# Reading a minibinder interface one mutation at a time

The target is a HEAT repeat-containing protein from Micromonosporaceae.

Target sequence: MTEQPEDQQLWAALVAAEQERAHRRAEFYQHAKSRTGIIAQALNGSRWDQGVALEFLAVLPEDVPAVLDRLIELSLSHGWALAARQAIAPAWRTGRLGELPQKVMALLDHADEDEYRRLAELLDHIQARDVLRELVNRAKTSADPDIREVAEDFAEPNR

Starting binder sequence: MTFEELVEQVAATLNPQQREIFLKQAAKLSSGIGGPGAELEPEEAARIKRFLLEAVQYDLEEAQ

Every structure and change in binding described here is a computational prediction, unconfirmed by measurement.

## Step 1: Glutamine 17 to glutamate and glycine 32 to proline

If glutamine 17 is mutated to glutamate and glycine 32 to proline, the binder is predicted to bind the target far worse. Binder Gln17 has no lasting contact, while the backbone of Gly32, also in helix 2, hydrogen-bonds to target Arg96. The variant cannot be placed reliably on the target. Proline restricts the backbone and lacks an amide hydrogen, making it a plausible cause, but the two mutations are not separated. The starting design remains the reference, the best design so far and the basis for the next step.

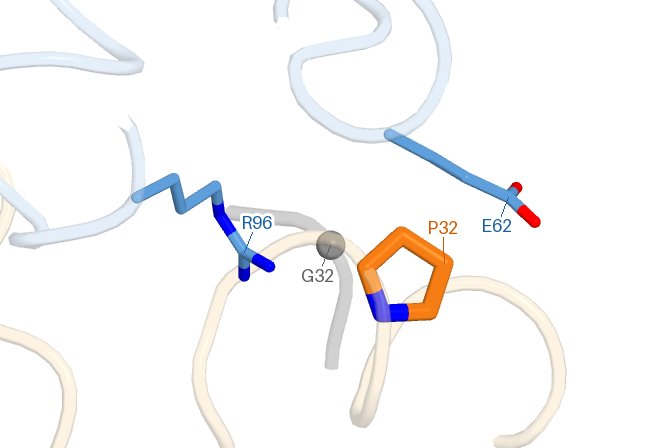
Glycine 32 to proline, with the old residue in gray, the new in orange, and target Glu62 and Arg96 in blue. Each close-up shows one of several predicted models, with close polar atoms joined by dashes; a bond that most other predictions lack is treated as absent in the text.

## Step 2: Glutamate 39 to leucine

If the binder's glutamate 39 becomes leucine, the complex is expected to form far less readily. Glu39 lies in a loop and only grazes target Arg93, yet the leucine variant has no dependable placement. So faint a contact does not explain the loss. The reference stands.

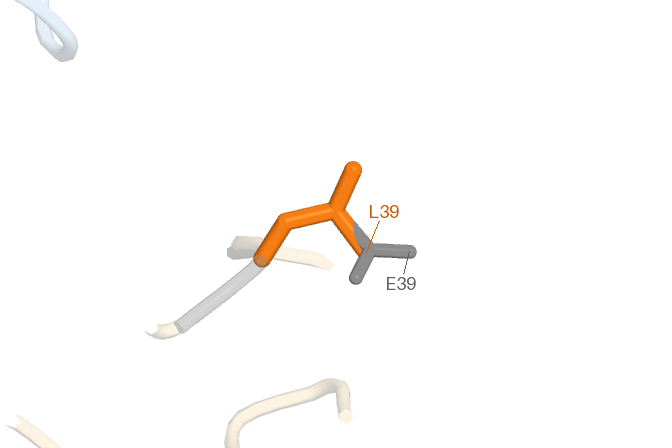
Glutamate 39 to leucine, with the variant laid onto the earlier design's pose and no target residue near enough to draw.

## Step 3: Isoleucine 33 to tyrosine

Mutating isoleucine 33 to tyrosine produces far tighter predicted binding than the reference. In helix 2 of the binder, Ile33 rests against target Pro61. Tyr33 keeps that contact, reaches target Val59 and hydrogen-bonds to its backbone. A broad ring tipped with a hydroxyl seems to suit a nonpolar patch with an accessible backbone group. This variant becomes the reference.

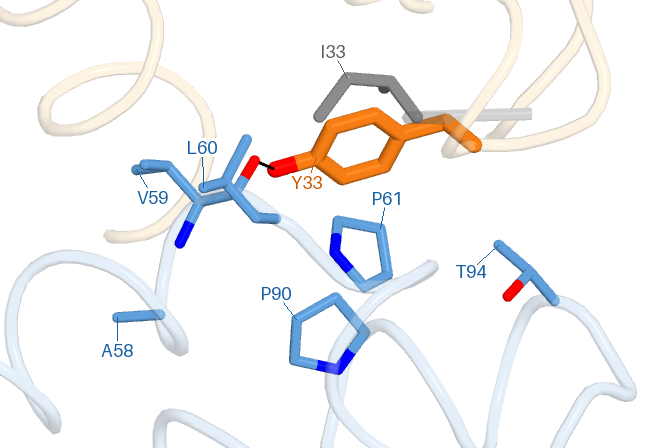
Isoleucine 33 to tyrosine, with target residues including Val59, Pro61 and Pro90.

## Step 4: Glutamine 25 to histidine

Given the mutation of glutamine 25 to histidine, the binder is predicted to bind better. Binder Gln25, in helix 2, only brushes target Tyr29 and Gln30, whereas His25 settles against Gln30. The flat, less flexible ring may offer a better packing surface. His25 is carried forward.

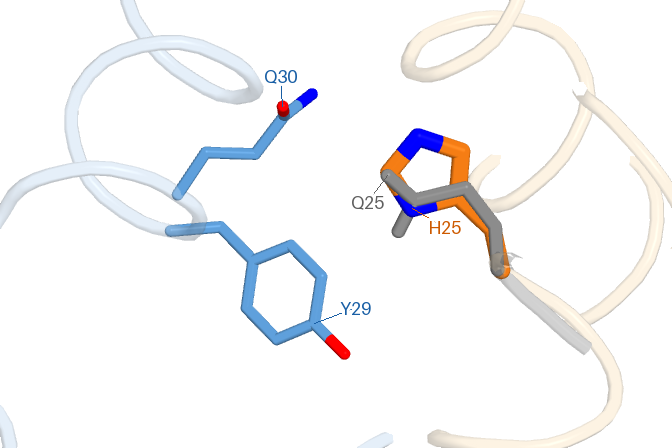
Glutamine 25 to histidine, beside target Tyr29 and Gln30.

## Step 5: Arginine 47 to methionine

If arginine 47 is mutated to methionine, the binder is expected to bind about equally well. Either side chain reaches from helix 3 to target Ala58, and in the variant binder Phe51 adds a contact with target Arg25. The tie suggests that arginine's long hydrocarbon stem, which methionine imitates, matters more here than its charge. The reference keeps Arg47.

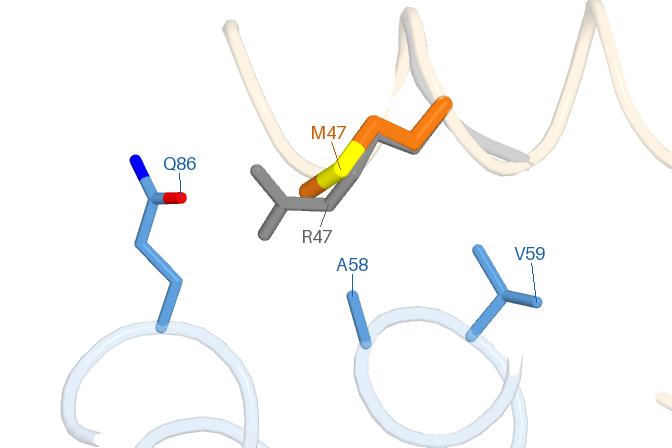
Arginine 47 to methionine, with target Ala58, Val59 and Gln86.

## Step 6: Isoleucine 48 to phenylalanine

If the binder undergoes mutation of isoleucine 48 to phenylalanine, the complex is predicted to form far less readily. Ile48, in helix 3, hardly reaches target Val59, while Phe48 presses against it. Meanwhile, binder Tyr33 loses both its packing and its hydrogen bond at Val59 and contacts target Thr94 instead. The added ring appears to displace a more valuable neighbor. Ile48 stays.

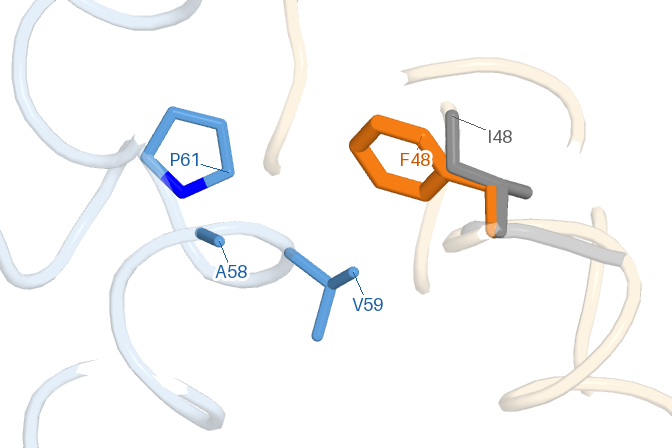
Isoleucine 48 to phenylalanine, near target Ala58, Val59 and Pro61.

## Step 7: Tyrosine 58 to arginine

Compared with the reference, tyrosine 58 to arginine gives far looser computed binding. Binder Tyr58, in helix 3, lies across target His23, Ala26, Glu27, Gln30 and His31, and hydrogen-bonds to His31. With arginine, no trustworthy arrangement of the complex emerges. A flexible, charged chain probably cannot replace the ring, even with Glu27 nearby. The mutation is dropped.

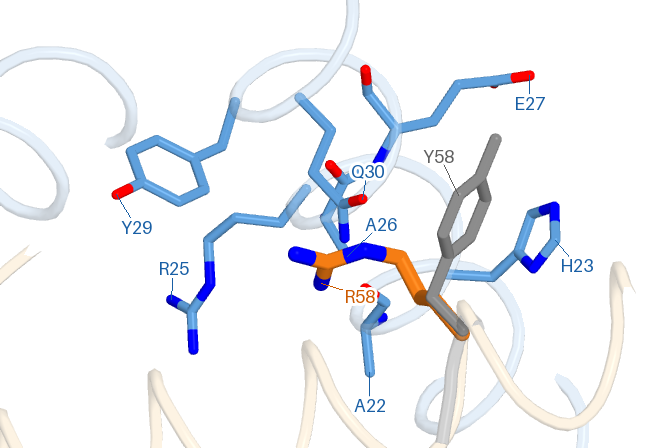
Tyrosine 58 to arginine, laid onto the earlier design's pose, with target residues including His23, Ala26, Glu27 and Gln30.

## Step 8: Phenylalanine 51 to tyrosine

Given the mutation of phenylalanine 51 to tyrosine, the binder is expected to bind far worse. Binder Phe51, in helix 3, nestles among target Tyr29, Phe56 and Val59. Tyr51 retains Phe56 and Val59 but loses Tyr29. Its hydroxyl finds no hydrogen-bond partner on the target, so it may be costly to accommodate in this largely hydrophobic site. The reference keeps Phe51.

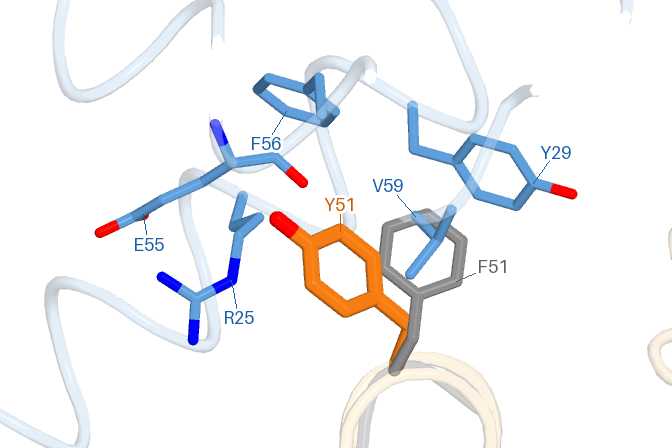
Phenylalanine 51 to tyrosine, among target Arg25, Tyr29, Glu55, Phe56 and Val59.

## Step 9: Tyrosine 33 to methionine

If tyrosine 33 is mutated to methionine, the binder is predicted to bind far worse. Met33 still lies against target Val59 and Pro61 and adds Pro90, but the hydrogen bond to the Val59 backbone disappears. Elsewhere, binder Ser31 loses its bond to target Arg96, binder Glu44 leaves target Pro90, and binder Arg50 approaches the likewise positive target Arg21. Nonpolar packing alone apparently cannot offset these changes. Tyr33 stays.

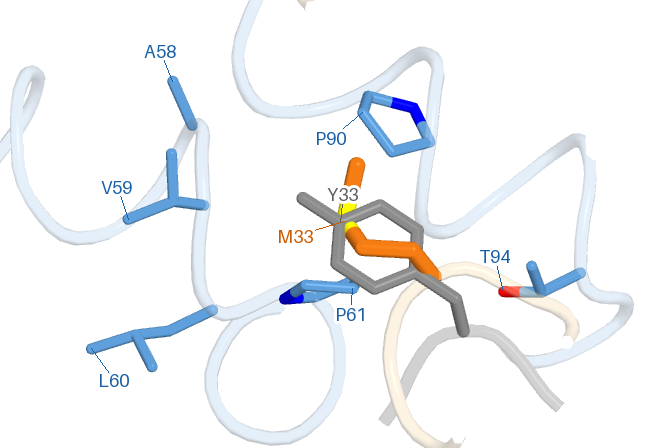
Tyrosine 33 to methionine, with target residues including Val59, Pro61 and Pro90.

## Step 10: Tyrosine 58 to serine

If the binder's tyrosine 58 becomes serine, the modelled complex forms far less readily. Serine keeps a hydroxyl but only skims the surface the ring covers, and the hydrogen bond to target His31 is gone. Binder Glu62 also comes near target Glu27, pairing negative charges. A hydroxyl seems of little use here without the ring's reach and area. The reference is unchanged.

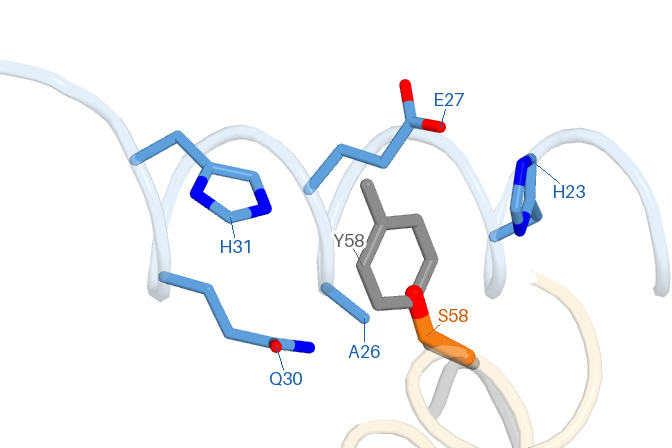
Tyrosine 58 to serine, with target His23, Ala26, Glu27, Gln30 and His31.

## Step 11: Tyrosine 58 to histidine

Mutating tyrosine 58 to histidine produces far looser predicted binding than the reference. His58 lies against target His23, Ala26 and Glu27 and hydrogen-bonds to Gln30, but no longer reaches His31. Together with the arginine and serine variants, this suggests that the site needs tyrosine's particular combination of ring size and a distant hydroxyl. Tyr58 is retained.

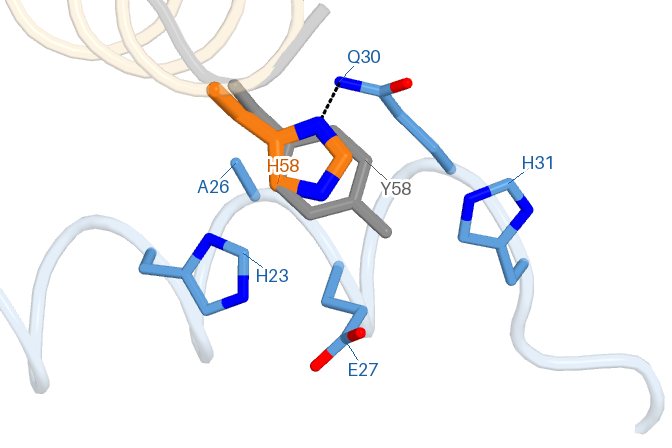
Tyrosine 58 to histidine, beside target His23, Ala26, Glu27, Gln30 and His31.

## Step 12: Arginine 47 to leucine and phenylalanine 51 to isoleucine

Given both arginine 47 to leucine and phenylalanine 51 to isoleucine, the binder is expected to bind far worse. Leu47 makes only glancing contact with target Ala58 and Val59. Ile51 meets target Arg25, Tyr29 and Val59 but misses Phe56. Binder Leu29 gains target Tyr29, while binder Ser31, Glu44 and Tyr58 lose contacts with target Arg96, Pro90 and Gln30, respectively. The shorter side chains may let the interface shift, though neither can be blamed alone. Both mutations are dropped.

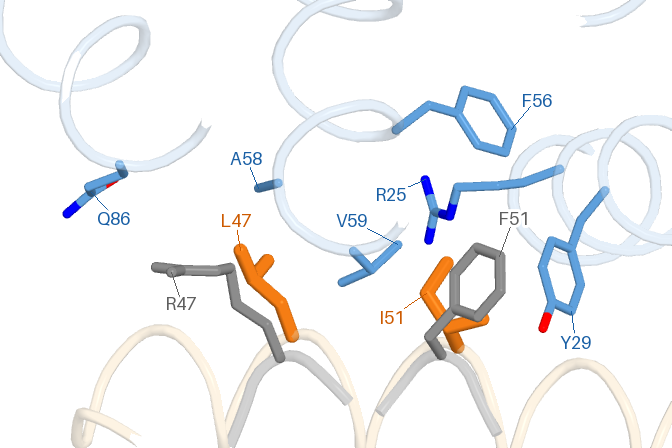
Arginine 47 to leucine and phenylalanine 51 to isoleucine, with target residues including Tyr29, Phe56, Ala58 and Val59.

## Step 13: Alanine 55 to leucine

If alanine 55 is mutated to leucine, the binder is predicted to bind better. Ala55, in helix 3, scarcely reaches target Ala26 and Gln30, whereas Leu55 fits against both and against Tyr29. Leucine probably fills spare room, and the gain holds even though binder His25 loses its contact with target Gln30. Leu55 joins Tyr33 and His25 in the reference.

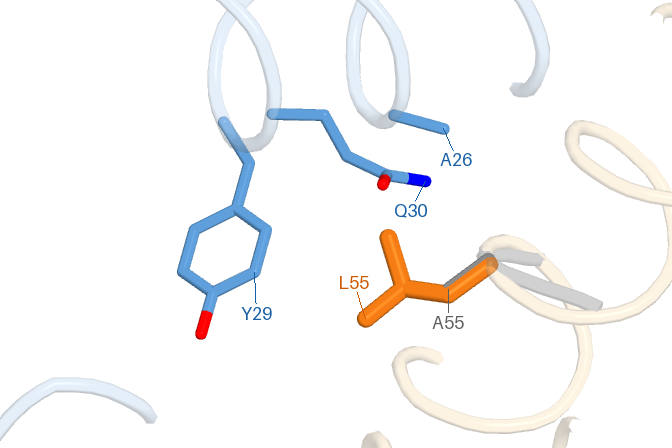
Alanine 55 to leucine, with target Ala26, Tyr29 and Gln30.

## Step 14: Lysine 28 to aspartate

If the binder undergoes mutation of lysine 28 to aspartate, the complex is expected to form about as readily. Lys28, in helix 2, just brushes target Tyr29, and Asp28 has no persistent contact. Tolerance of a charge reversal suggests that this position contributes little. The reference keeps Lys28.

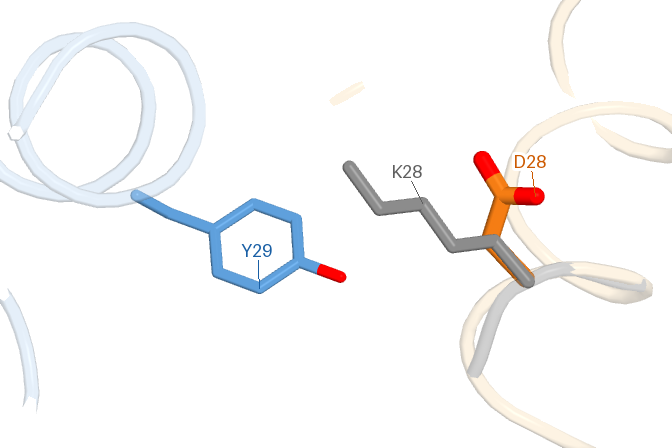
Lysine 28 to aspartate, near target Tyr29.

## Step 15: Glutamine 17 to glutamate and tyrosine 33 to glutamine

Together, glutamine 17 to glutamate and tyrosine 33 to glutamine give far looser computed binding than the reference. Binder position 17 has no stable contact in either form. Gln33 preserves the hydrogen bond to the backbone of target Val59 and the contact with Pro61, but lacks the packing against Val59 and Pro90 that Tyr33 has in this reference. The hydrogen bond may be insufficient without the ring, although Glu17 is never tested alone and could contribute. Neither mutation is kept.

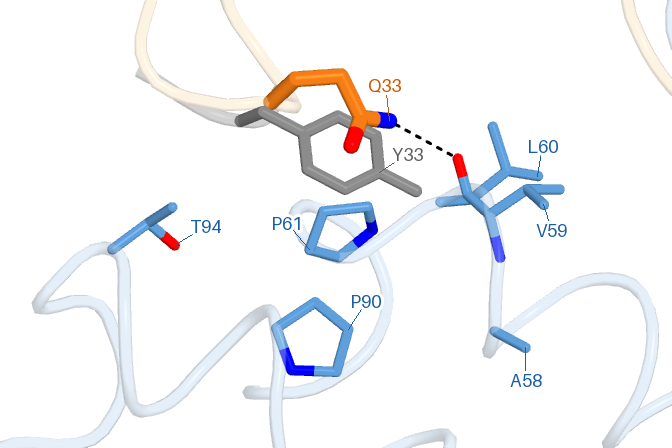
Tyrosine 33 to glutamine, with target residues including Val59, Pro61 and Pro90.

## Step 16: Glycine 32 to lysine

Given the mutation of glycine 32 to lysine, the binder is predicted to bind worse. Lys32 keeps the backbone hydrogen bond to target Arg96 and adds packing and a salt bridge with target Glu62. However, binder Ser31 loses its bond to Arg96, and binder Phe51 loses target Phe56. Glycine may permit a backbone shape that is worth more than the new charge pair. Gly32 stays.

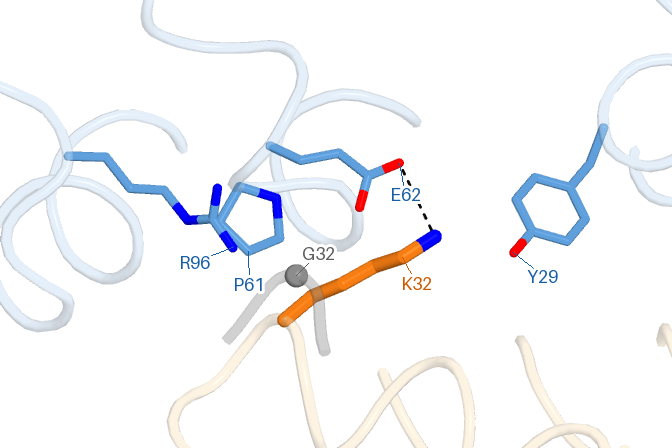
Glycine 32 to lysine, with target Tyr29, Pro61, Glu62 and Arg96.

## Step 17: Serine 31 to lysine and glutamate 41 to threonine

If serine 31 is mutated to lysine and glutamate 41 to threonine, the binder is expected to bind better. Lys31, in helix 2, makes the same backbone hydrogen bond to target Arg96 as serine. In the binder's loop, Glu41 grazes target Arg93 and Gln127, and Thr41 grazes only Arg93. These contacts do not explain the gain, and neither mutation can be credited alone. Both enter the reference.

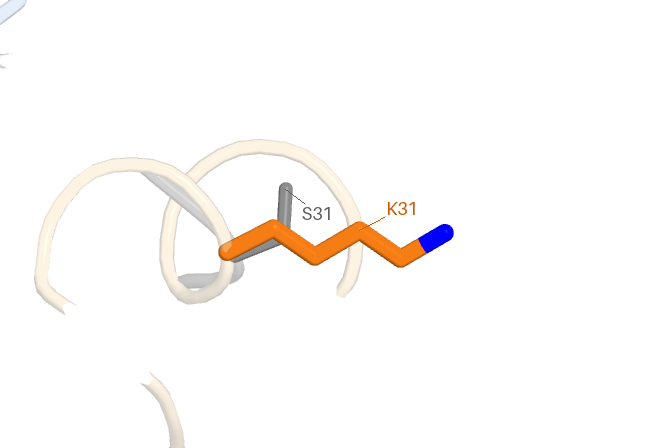
Serine 31 to lysine, with no target residue near enough to draw.

## Step 18: Leucine 55 to tryptophan

If the binder's leucine 55 becomes tryptophan, the complex is predicted to form less readily. Both side chains rest against target Ala26 and Tyr29, so the extra bulk finds no new partner. Binder Phe51 loses target Tyr29, and binder Lys31 loses its bond to target Arg96. Alanine seems too small for this space and tryptophan too large. Leu55 stays.

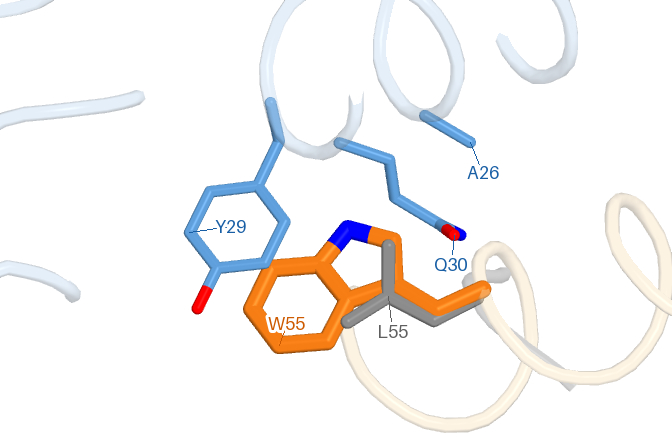
Leucine 55 to tryptophan, beside target Ala26, Tyr29 and Gln30.

## What this target wants from a binder

The best design overall is the reference established in step 17: MTFEELVEQVAATLNPQQREIFLKHAAKLSKGYGGPGAELTPEEAARIKRFLLELVQYDLEEAQ

It differs from the start at His25, Lys31, Tyr33, Thr41 and Leu55. It is predicted to bind far better than the starting design, and its interface is modelled with confidence.

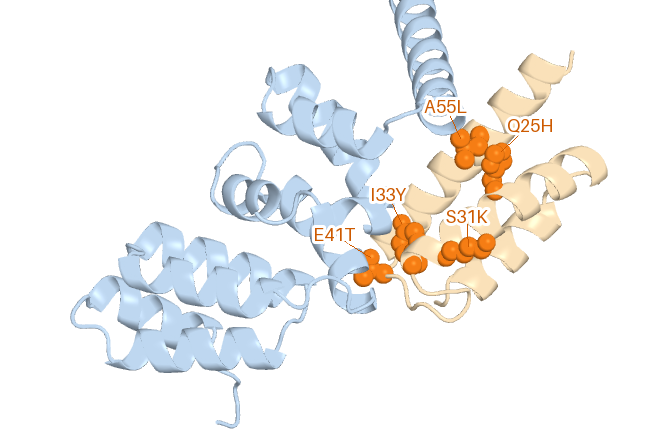
The whole final complex, with the target in pale blue, the binder in pale orange, and side chains that differ from the start as orange spheres.

The predictions favor aromatic anchors matched to their sites. Binder position 33 does best with tyrosine, which covers target Val59, Pro61 and Pro90 while bonding to the Val59 backbone. Position 51 prefers phenylalanine against target Tyr29, Phe56 and Val59. Position 58 prefers tyrosine, spanning the target helix from His23 to His31. Between the last two, position 55 favors a medium-sized hydrophobic residue, leucine.

Polar contacts surround these anchors. The binder's backbone at positions 31 and 32 bonds to target Arg96, with glycine favored at 32. Binder Glu44 and Glu54 form salt bridges with target Arg93 and Arg25, and binder Asp59 and Glu61 hydrogen-bond to target Gln30 and His23, although no step tests these acidic residues. His25 and the pairing of Lys31 with Thr41 each help when introduced, while positions 28 and 47 tolerate aspartate and methionine, respectively.

The predictions argue against replacing the anchors, even with similar rings, against large aromatics at binder positions 48 and 55, and against leucine in place of Glu39. They also disfavor gaining a new contact at the cost of unseating an anchor.